# Mutating a minibinder against a bacterial MaoC family dehydratase

The target is a bacterial MaoC family dehydratase: MSQTQFSVGQKHQRARRIGPEDVRAFADLADDHNPVHLDPAFAAKTRFGRPVAHGMLTGSLFSGILGMEFPGPGTVYLSQTLRFLAPVFVGDEVTVSVELVELLPKGRARFLTQARCGERLVLEGEAEVLLPRLT

The starting binder: GLGNLKKLPKEEKKKVILAASRDFFKVWLPFFNKNSGLDDQLEEAERKGASKERIAEIENKLEVLRKKRAKFNAYDAKTMAYLRSLL

Backbone model:
Amino acid sequence: MSQTQFSVGQKHQRARRIGPEDVRAFADLADDHNPVHLDPAFAAKTRFGRPVAHGMLTGSLFSGILGMEFPGPGTVYLSQTLRFLAPVFVGDEVTVSVELVELLPKGRARFLTQARCGERLVLEGEAEVLLPRLT
Amino acid sequence: GLGNLKKLPKEEKKKVILAASRDFFKVWLPFFNKNSGLDDQLEEAERKGASKERIAEIENKLEVLRKKRAKFNAYDAKTMAYLRSLL
Repeated sequence: MSQTQFSVGQKHQRARRIGPEDVRAFADLADDHNPVHLDPAFAAKTRFGRPVAHGMLTGSLFSGILGMEFPGPGTVYLSQTLRFLAPVFVGDEVTVSVELVELLPKGRARFLTQARCGERLVLEGEAEVLLPRLT
Repeated sequence: GLGNLKKLPKEEKKKVILAASRDFFKVWLPFFNKNSGLDDQLEEAERKGASKERIAEIENKLEVLRKKRAKFNAYDAKTMAYLRSLL
């Protein structure tokens, strides 16, 4: 894909359920076995009342959409900011979206990245990437 | 609400699931806020050296709340499992 195929305002989204199997896999990968994510009895005693997904697991879904869908293969992540606005419960379906908001010099771009459970915004931030190059 | 959910198109079933999730969150949020307030009261009481009786009072309120939340969460879990099984 050439840089002439990227324009401000392009937006892509993808929905995915975050199940207990995903949460366990992330816990193993990240070495984050905080029982609020994995143990219903423990989570029942917290202010959440039930297990919640790792905020960073939800955030990791931006990498998938940027790297595989838009801009797609060849995209290089440079930075990501994240604000965790509401919990994602284990079992929830999350819709992640990316919107190209600025084209930058040297083949870079800035994206608005958001995650929602239904209409509820649970995570937002910005990504900066190197766009894929024509070769 | 909808008695013939099995017969709905997949996209309409997803809308029902999203609505149920939204309804759960509306009920969940007041419990979260009440729990957070009681947690704050307990922390303050402990920091100021409150009586054992006062601390026990707050802890009892948390336990009552926890039991109510457990029933609510169990009901929602059954409902959501059923709804998702229809997809």

All structures and binding outcomes here are computed predictions, and none comes from an experiment.

1. What does Arg66Trp do to the starting binder, our first parent sequence, whose Arg66 in helix 3 rests against target Ala44 and Lys45? The modelled interface deteriorates sharply, and the candidate has no reliable placement on the target. A rigid, bulky indole may fit poorly where a flexible chain lay.

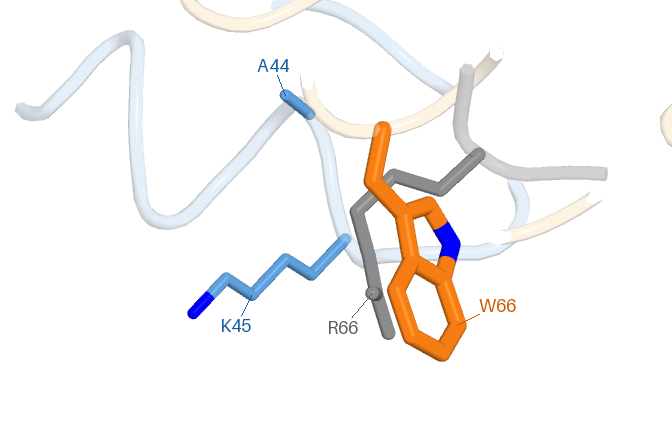
Arg66Trp beside target Ala44 and Lys45, with the old side chain gray, the new one orange and target residues blue. Dashes in these pictures mark polar contacts in a single prediction; a bond that most other predictions lack is treated as absent in the text.

2. In binder helix 2, Leu18 grazes target Gly118 and Phe25 lies against target Arg120. How do Leu18Asn and Phe25Met fare together? They are predicted to impair binding severely, leaving the binder's position uncertain. Losing either the hydrophobic leucine or the flat ring could be responsible.

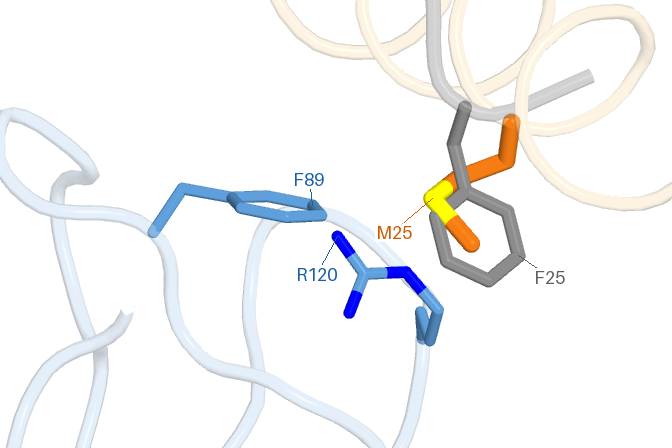
Phe25Met near target Phe89 and Arg120.

3. Binder Arg69, in helix 3, hydrogen-bonds to the backbone of target Arg47 and Phe48. What follows from Arg69Gln? The modelled interface deteriorates. Gln69 keeps only the Phe48 bond, and binder Phe24 loses its packing, although binder Phe25 and Arg84 gain some. Glutamine, shorter and with fewer hydrogen-bond donors, probably cannot span as much of the target loop.

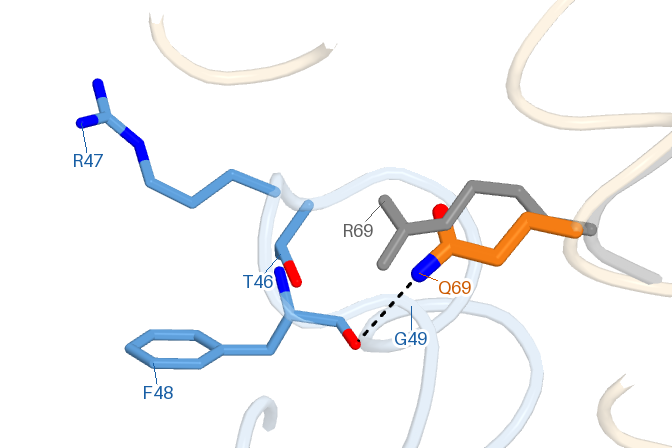
Arg69Gln with target Thr46, Arg47, Phe48 and Gly49.

4. What happens with Phe24Val and Asp39Glu in helix 2, where Phe24 touches target Arg50 and Phe89, and Asp39 forms a salt bridge with target Arg47? Predicted binding is greatly impaired, and no dependable complex emerges. Glutamate keeps the charge but may misplace it, while valine suits helices poorly; their effects cannot be separated.

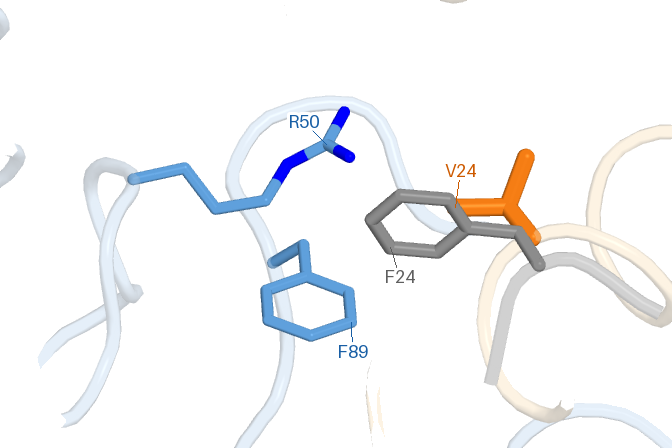
Phe24Val near target Arg50 and Phe89.

5. Binder Trp28, in helix 2, nestles against target Phe48, Pro87 and Phe89 and hydrogen-bonds to the Phe48 backbone, while binder Asn35 touches target Arg47. What do Trp28Ile and Asn35Leu bring? A steep deterioration of the modelled interface follows, with no trustworthy binding position. Isoleucine lacks tryptophan's broad face and ring NH, a plausible cause, though Leu35 may contribute.

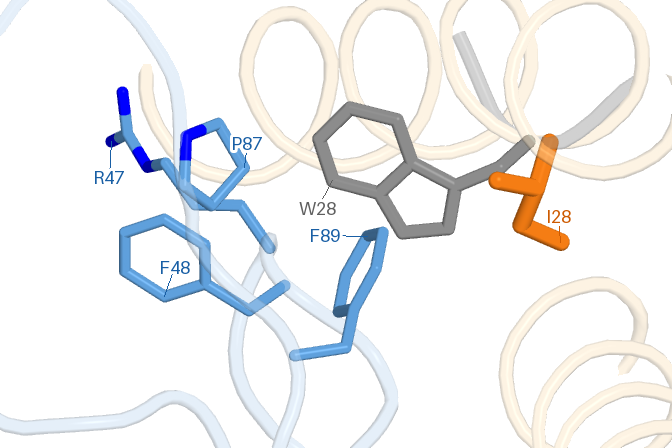
Trp28Ile, overlaid on the parent's pose, with target Arg47, Phe48, Pro87 and Phe89.

6. Binder Arg84, in helix 3, touches target Gly91 and hydrogen-bonds to its backbone, close to the like-charged target Arg17. What if Arg84Leu accompanies Phe24Val, at the position touching target Arg50 and Phe89? The pair is predicted to impair binding heavily, and the placement becomes unreliable. Leucine removes a possible repulsion but also the side chain's hydrogen bonding; either mutation could be at fault.

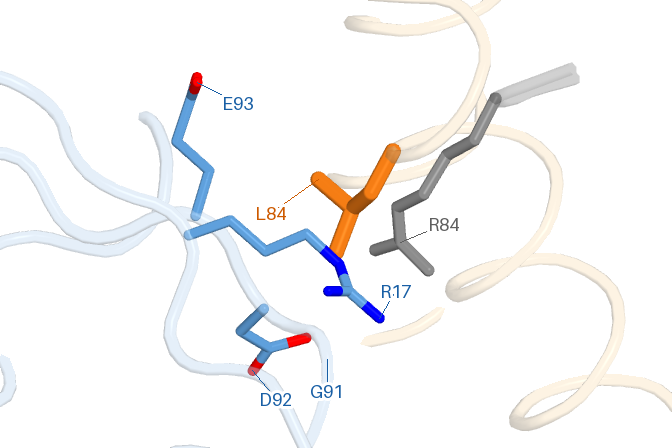
Arg84Leu, overlaid on the parent's pose, near target Arg17, Gly91, Asp92 and Glu93.

7. How does the binder respond to Phe25Trp and Arg66Met, which replace residues lying against target Arg120 and the Ala44–Lys45 pair, respectively? The modelled interface deteriorates greatly, with no settled arrangement of the two proteins. The larger ring may crowd its site, but this candidate alone cannot establish that.

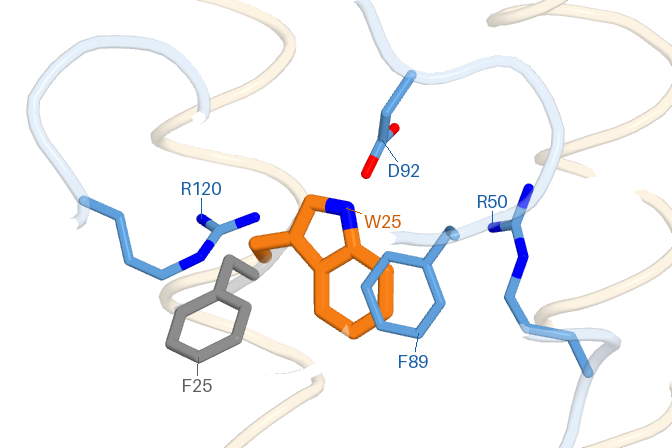
Phe25Trp, overlaid on the parent's pose, among target Arg50, Phe89, Asp92 and Arg120.

8. In binder helix 2, Ser21 just brushes target Asp92, and Phe24 touches target Arg50 and Phe89. What comes of Ser21Glu with Phe24Gln? The modelled interface improves, and this candidate becomes the parent sequence. Glu21 lies against Asp92 despite their like charges, while Gln24 only grazes Arg50. Binder Phe25 picks up target Phe89, and binder Arg69 trades its Phe48 backbone bond for bonds to target Ala44 and Thr46. This resettling may explain the gain, which neither mutation can claim alone.

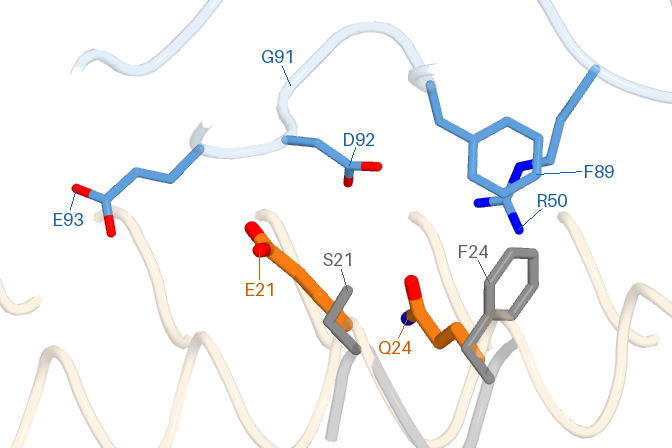
Ser21Glu and Phe24Gln with target Arg50, Phe89, Gly91, Asp92 and Glu93.

9. Binder Arg69 now bonds to the backbone of target Ala44, Thr46 and Arg47, while binder Arg84 holds target Gly91 and forms a salt bridge with target Asp92. What is the effect of Arg69Lys plus Arg84Leu? Predicted binding suffers badly, and the complex is poorly defined. Lysine probably cannot reproduce arginine's spread of hydrogen bonds, and leucine cannot form a salt bridge; either loss might suffice.

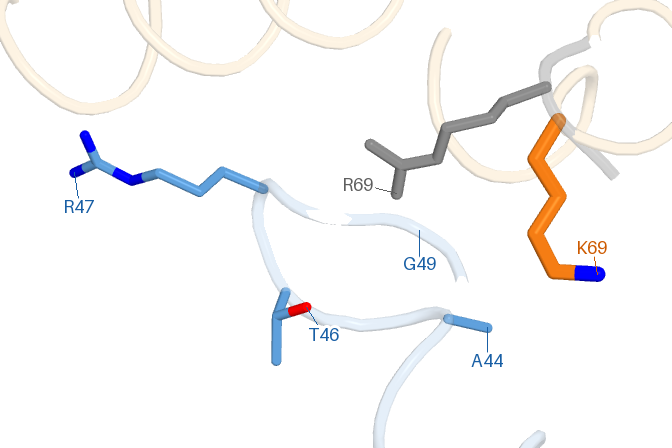
Arg69Lys near target Ala44, Thr46, Arg47 and Gly49.

10. What does Asp39Asn do on its own, at the binder's salt bridge to target Arg47? It is predicted to impair binding severely. Asn39 makes no lasting target contact, and hydrogen bonds from binder Ser36 to Arg47 and binder Arg66 to the target Lys45 backbone also disappear. Because the two side chains are similar in size, the negative charge is probably what matters.

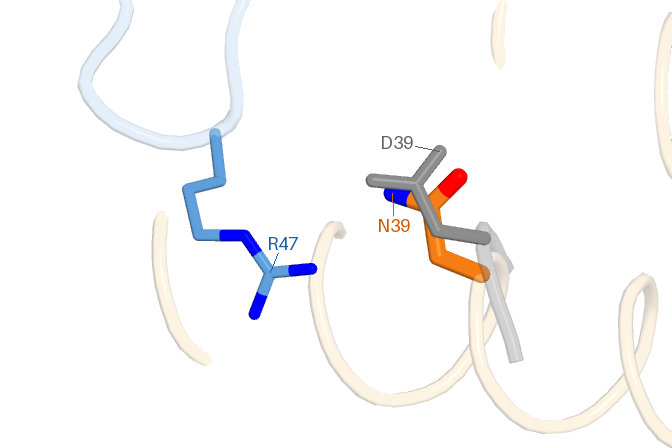
Asp39Asn beside target Arg47.

11. Binder Glu21 touches target Asp92, and binder Phe32, in helix 2, leans on target Arg47 and Phe48. How do Glu21Arg and Phe32Leu perform? The modelled interface deteriorates drastically, without a credible placement. Arginine looks complementary to Asp92, but could repel nearby target Arg17, while leucine gives up an aromatic face. The cause remains unresolved.

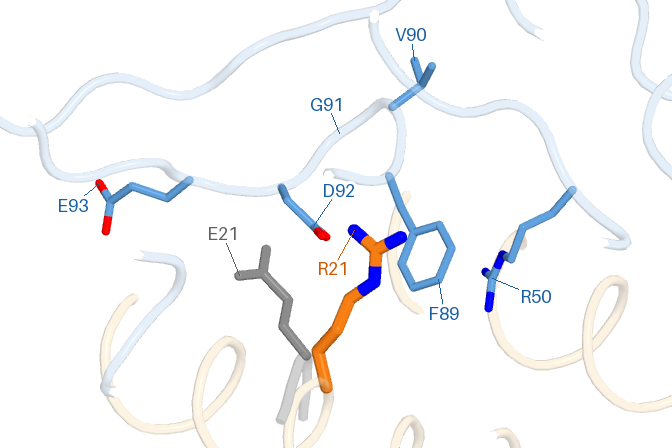
Glu21Arg, overlaid on the parent's pose, near target Arg50, Phe89, Gly91, Asp92 and Glu93.

12. What about Glu21Val, beside target Asp92, combined with Asn73Tyr in helix 3, where asparagine hydrogen-bonds to the target Gly49 backbone? The predicted impairment of binding is large, and the binder's location is uncertain. Valine removes a charge and tyrosine may be too bulky for a close backbone contact, so both are suspects.

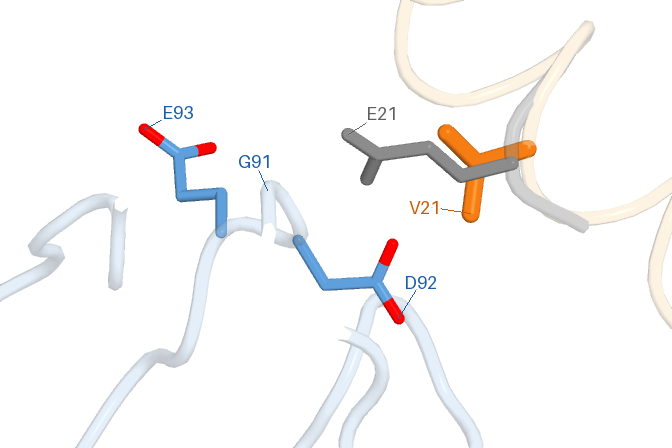
Glu21Val, overlaid on the parent's pose, with target Gly91, Asp92 and Glu93.

13. Binder Asn35 touches target Arg47, and binder Arg66 rests on target Lys45 and bonds to its backbone. What results from Asn35Arg and Arg66Pro? The modelled interface deteriorates sharply, yielding no convincing complex. Proline may disrupt helix 3, and Arg35 may repel Arg47, but neither effect is isolated.

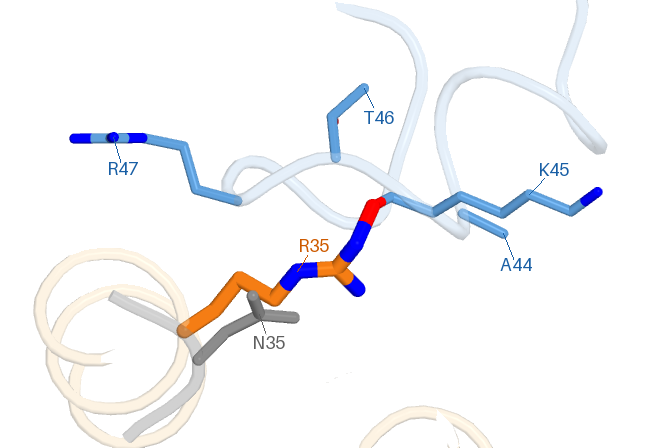
Asn35Arg near target Ala44, Lys45, Thr46 and Arg47.

14. Binder Pro30, in helix 2, has no persistent contact with the target. What does Pro30Lys change? Predicted binding is essentially unchanged, so the parent sequence stays. Lys30 likewise stays clear of the target, which probably explains the tolerance. Elsewhere, binder Arg22 gains a salt bridge to target Glu119, while the Glu21–Asp92 and Phe25–Phe89 contacts lapse.

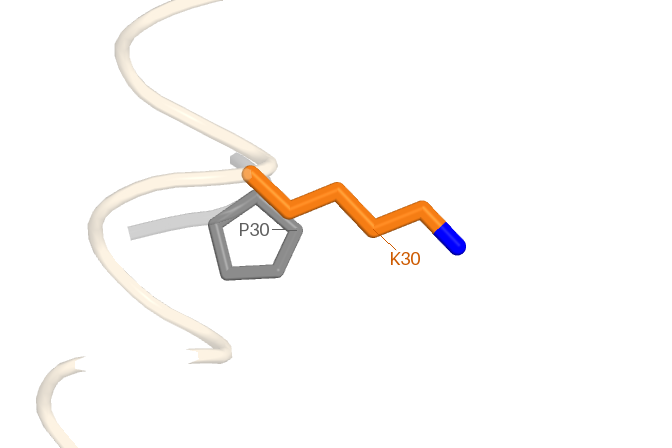
Pro30Lys, with no target residue near enough to draw.

15. How does Glu21His alone affect the binder, given that Glu21 sits against the like-charged target Asp92? It is predicted to impair binding greatly, and no reliable placement remains. Removing an apparent repulsion is therefore no help here. Glutamate may contribute through its reach or through attraction to nearby target Arg17.

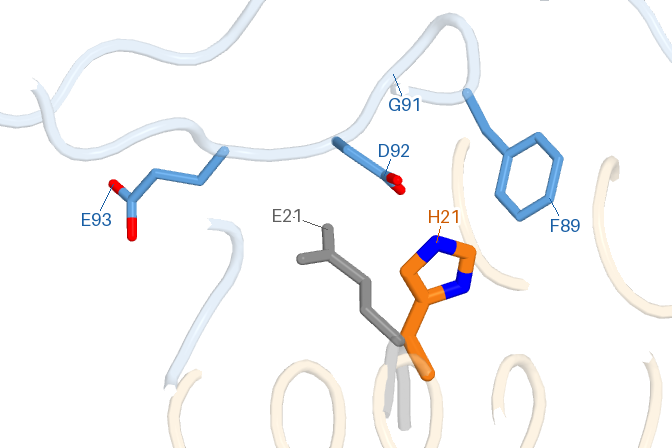
Glu21His, overlaid on the parent's pose, near target Phe89, Gly91, Asp92 and Glu93.

16. What does Asn35His do where the binder's asparagine touches target Arg47? The modelled interface improves, making this candidate the new parent sequence. His35 contacts target Thr46 as well as Arg47, although binder Phe25 loses target Phe89. A compact, polar, largely uncharged ring probably covers more of this loop without repelling the arginine.

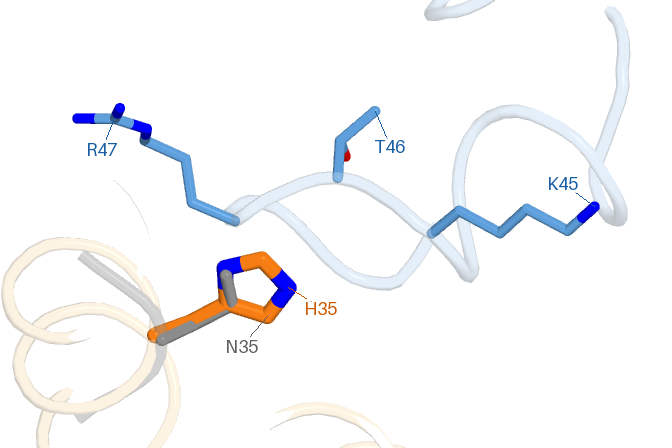
Asn35His beside target Lys45, Thr46 and Arg47.

17. What happens with Arg66Met alone, replacing the binder residue that touches target Lys45 and bonds to its backbone? The modelled interface holds about level, and the mutation is not kept. Met66 retains the packing without the hydrogen bond, and binder Arg69 loses its bond to target Arg47. A long, flexible chain seems sufficient here, which casts suspicion on Trp25 in candidate 7, though that had a different parent.

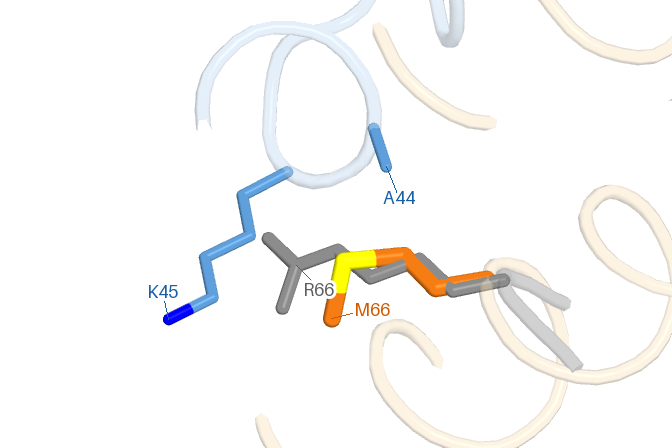
Arg66Met beside target Ala44 and Lys45.

18. How do Phe25Tyr and Arg66Lys fare, at the binder positions touching target Arg120 and Lys45, respectively? Predicted binding barely moves, and the parent sequence is retained. Tyr25 still lies against Arg120, and Lys66 against Lys45, minus the backbone bond. Both mutations probably preserve enough of the original shape.

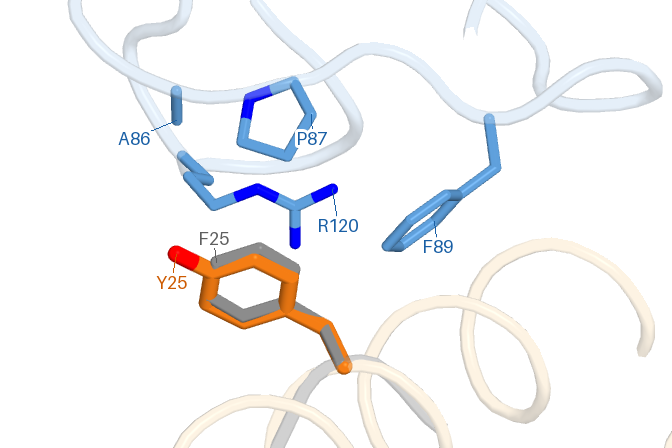
Phe25Tyr with target Ala86, Pro87, Phe89 and Arg120.

The best design is candidate 16, which carries Ser21Glu, Phe24Gln and Asn35His and has a confidently modelled interface, much improved over the start: GLGNLKKLPKEEKKKVILAAERDQFKVWLPFFNKHSGLDDQLEEAERKGASKERIAEIENKLEVLRKKRAKFNAYDAKTMAYLRSLL

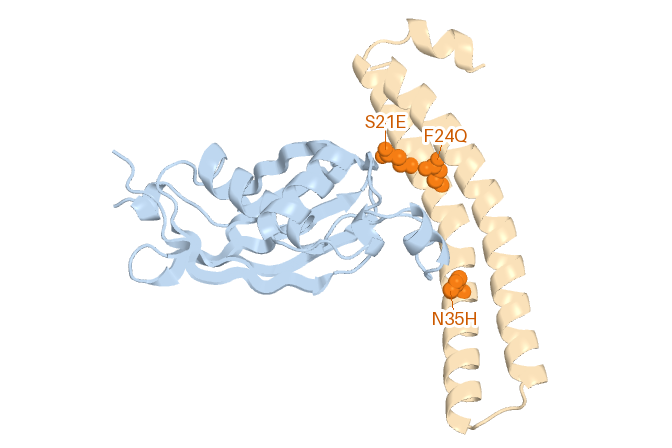
The final complex, with the target pale blue, the binder pale orange and side chains that differ from the start as orange spheres.

The predictions favor a binder that grips the target from Ala44 to Arg50. Target Arg47 is met by acidic Asp39, with Ser36, Phe32 and the polar ring of His35 around it. Binder Arg69 and Asn73 supply backbone hydrogen bonds, and Asp76 pairs with target Arg50. Binder Trp28 covers target Phe48, Pro87 and Phe89 with a broad aromatic face. Support is firmest for Asp39, Arg69 and His35, whose positions were each mutated alone; the other roles rest on contacts or paired mutations.

Beyond that stretch, the predictions favor Glu21, which in the final model forms a salt bridge with target Arg17, alongside polar Gln24. Binder Arg84 engages target Gly91 and Asp92, and phenylalanine or tyrosine at binder position 25 suits target Arg120. Position 66 accepts long, flexible arginine, methionine or lysine. The predictions argue against tryptophan there, against neutralizing Asp39 or shortening Arg69, and against replacing Glu21 merely because a like charge lies nearby.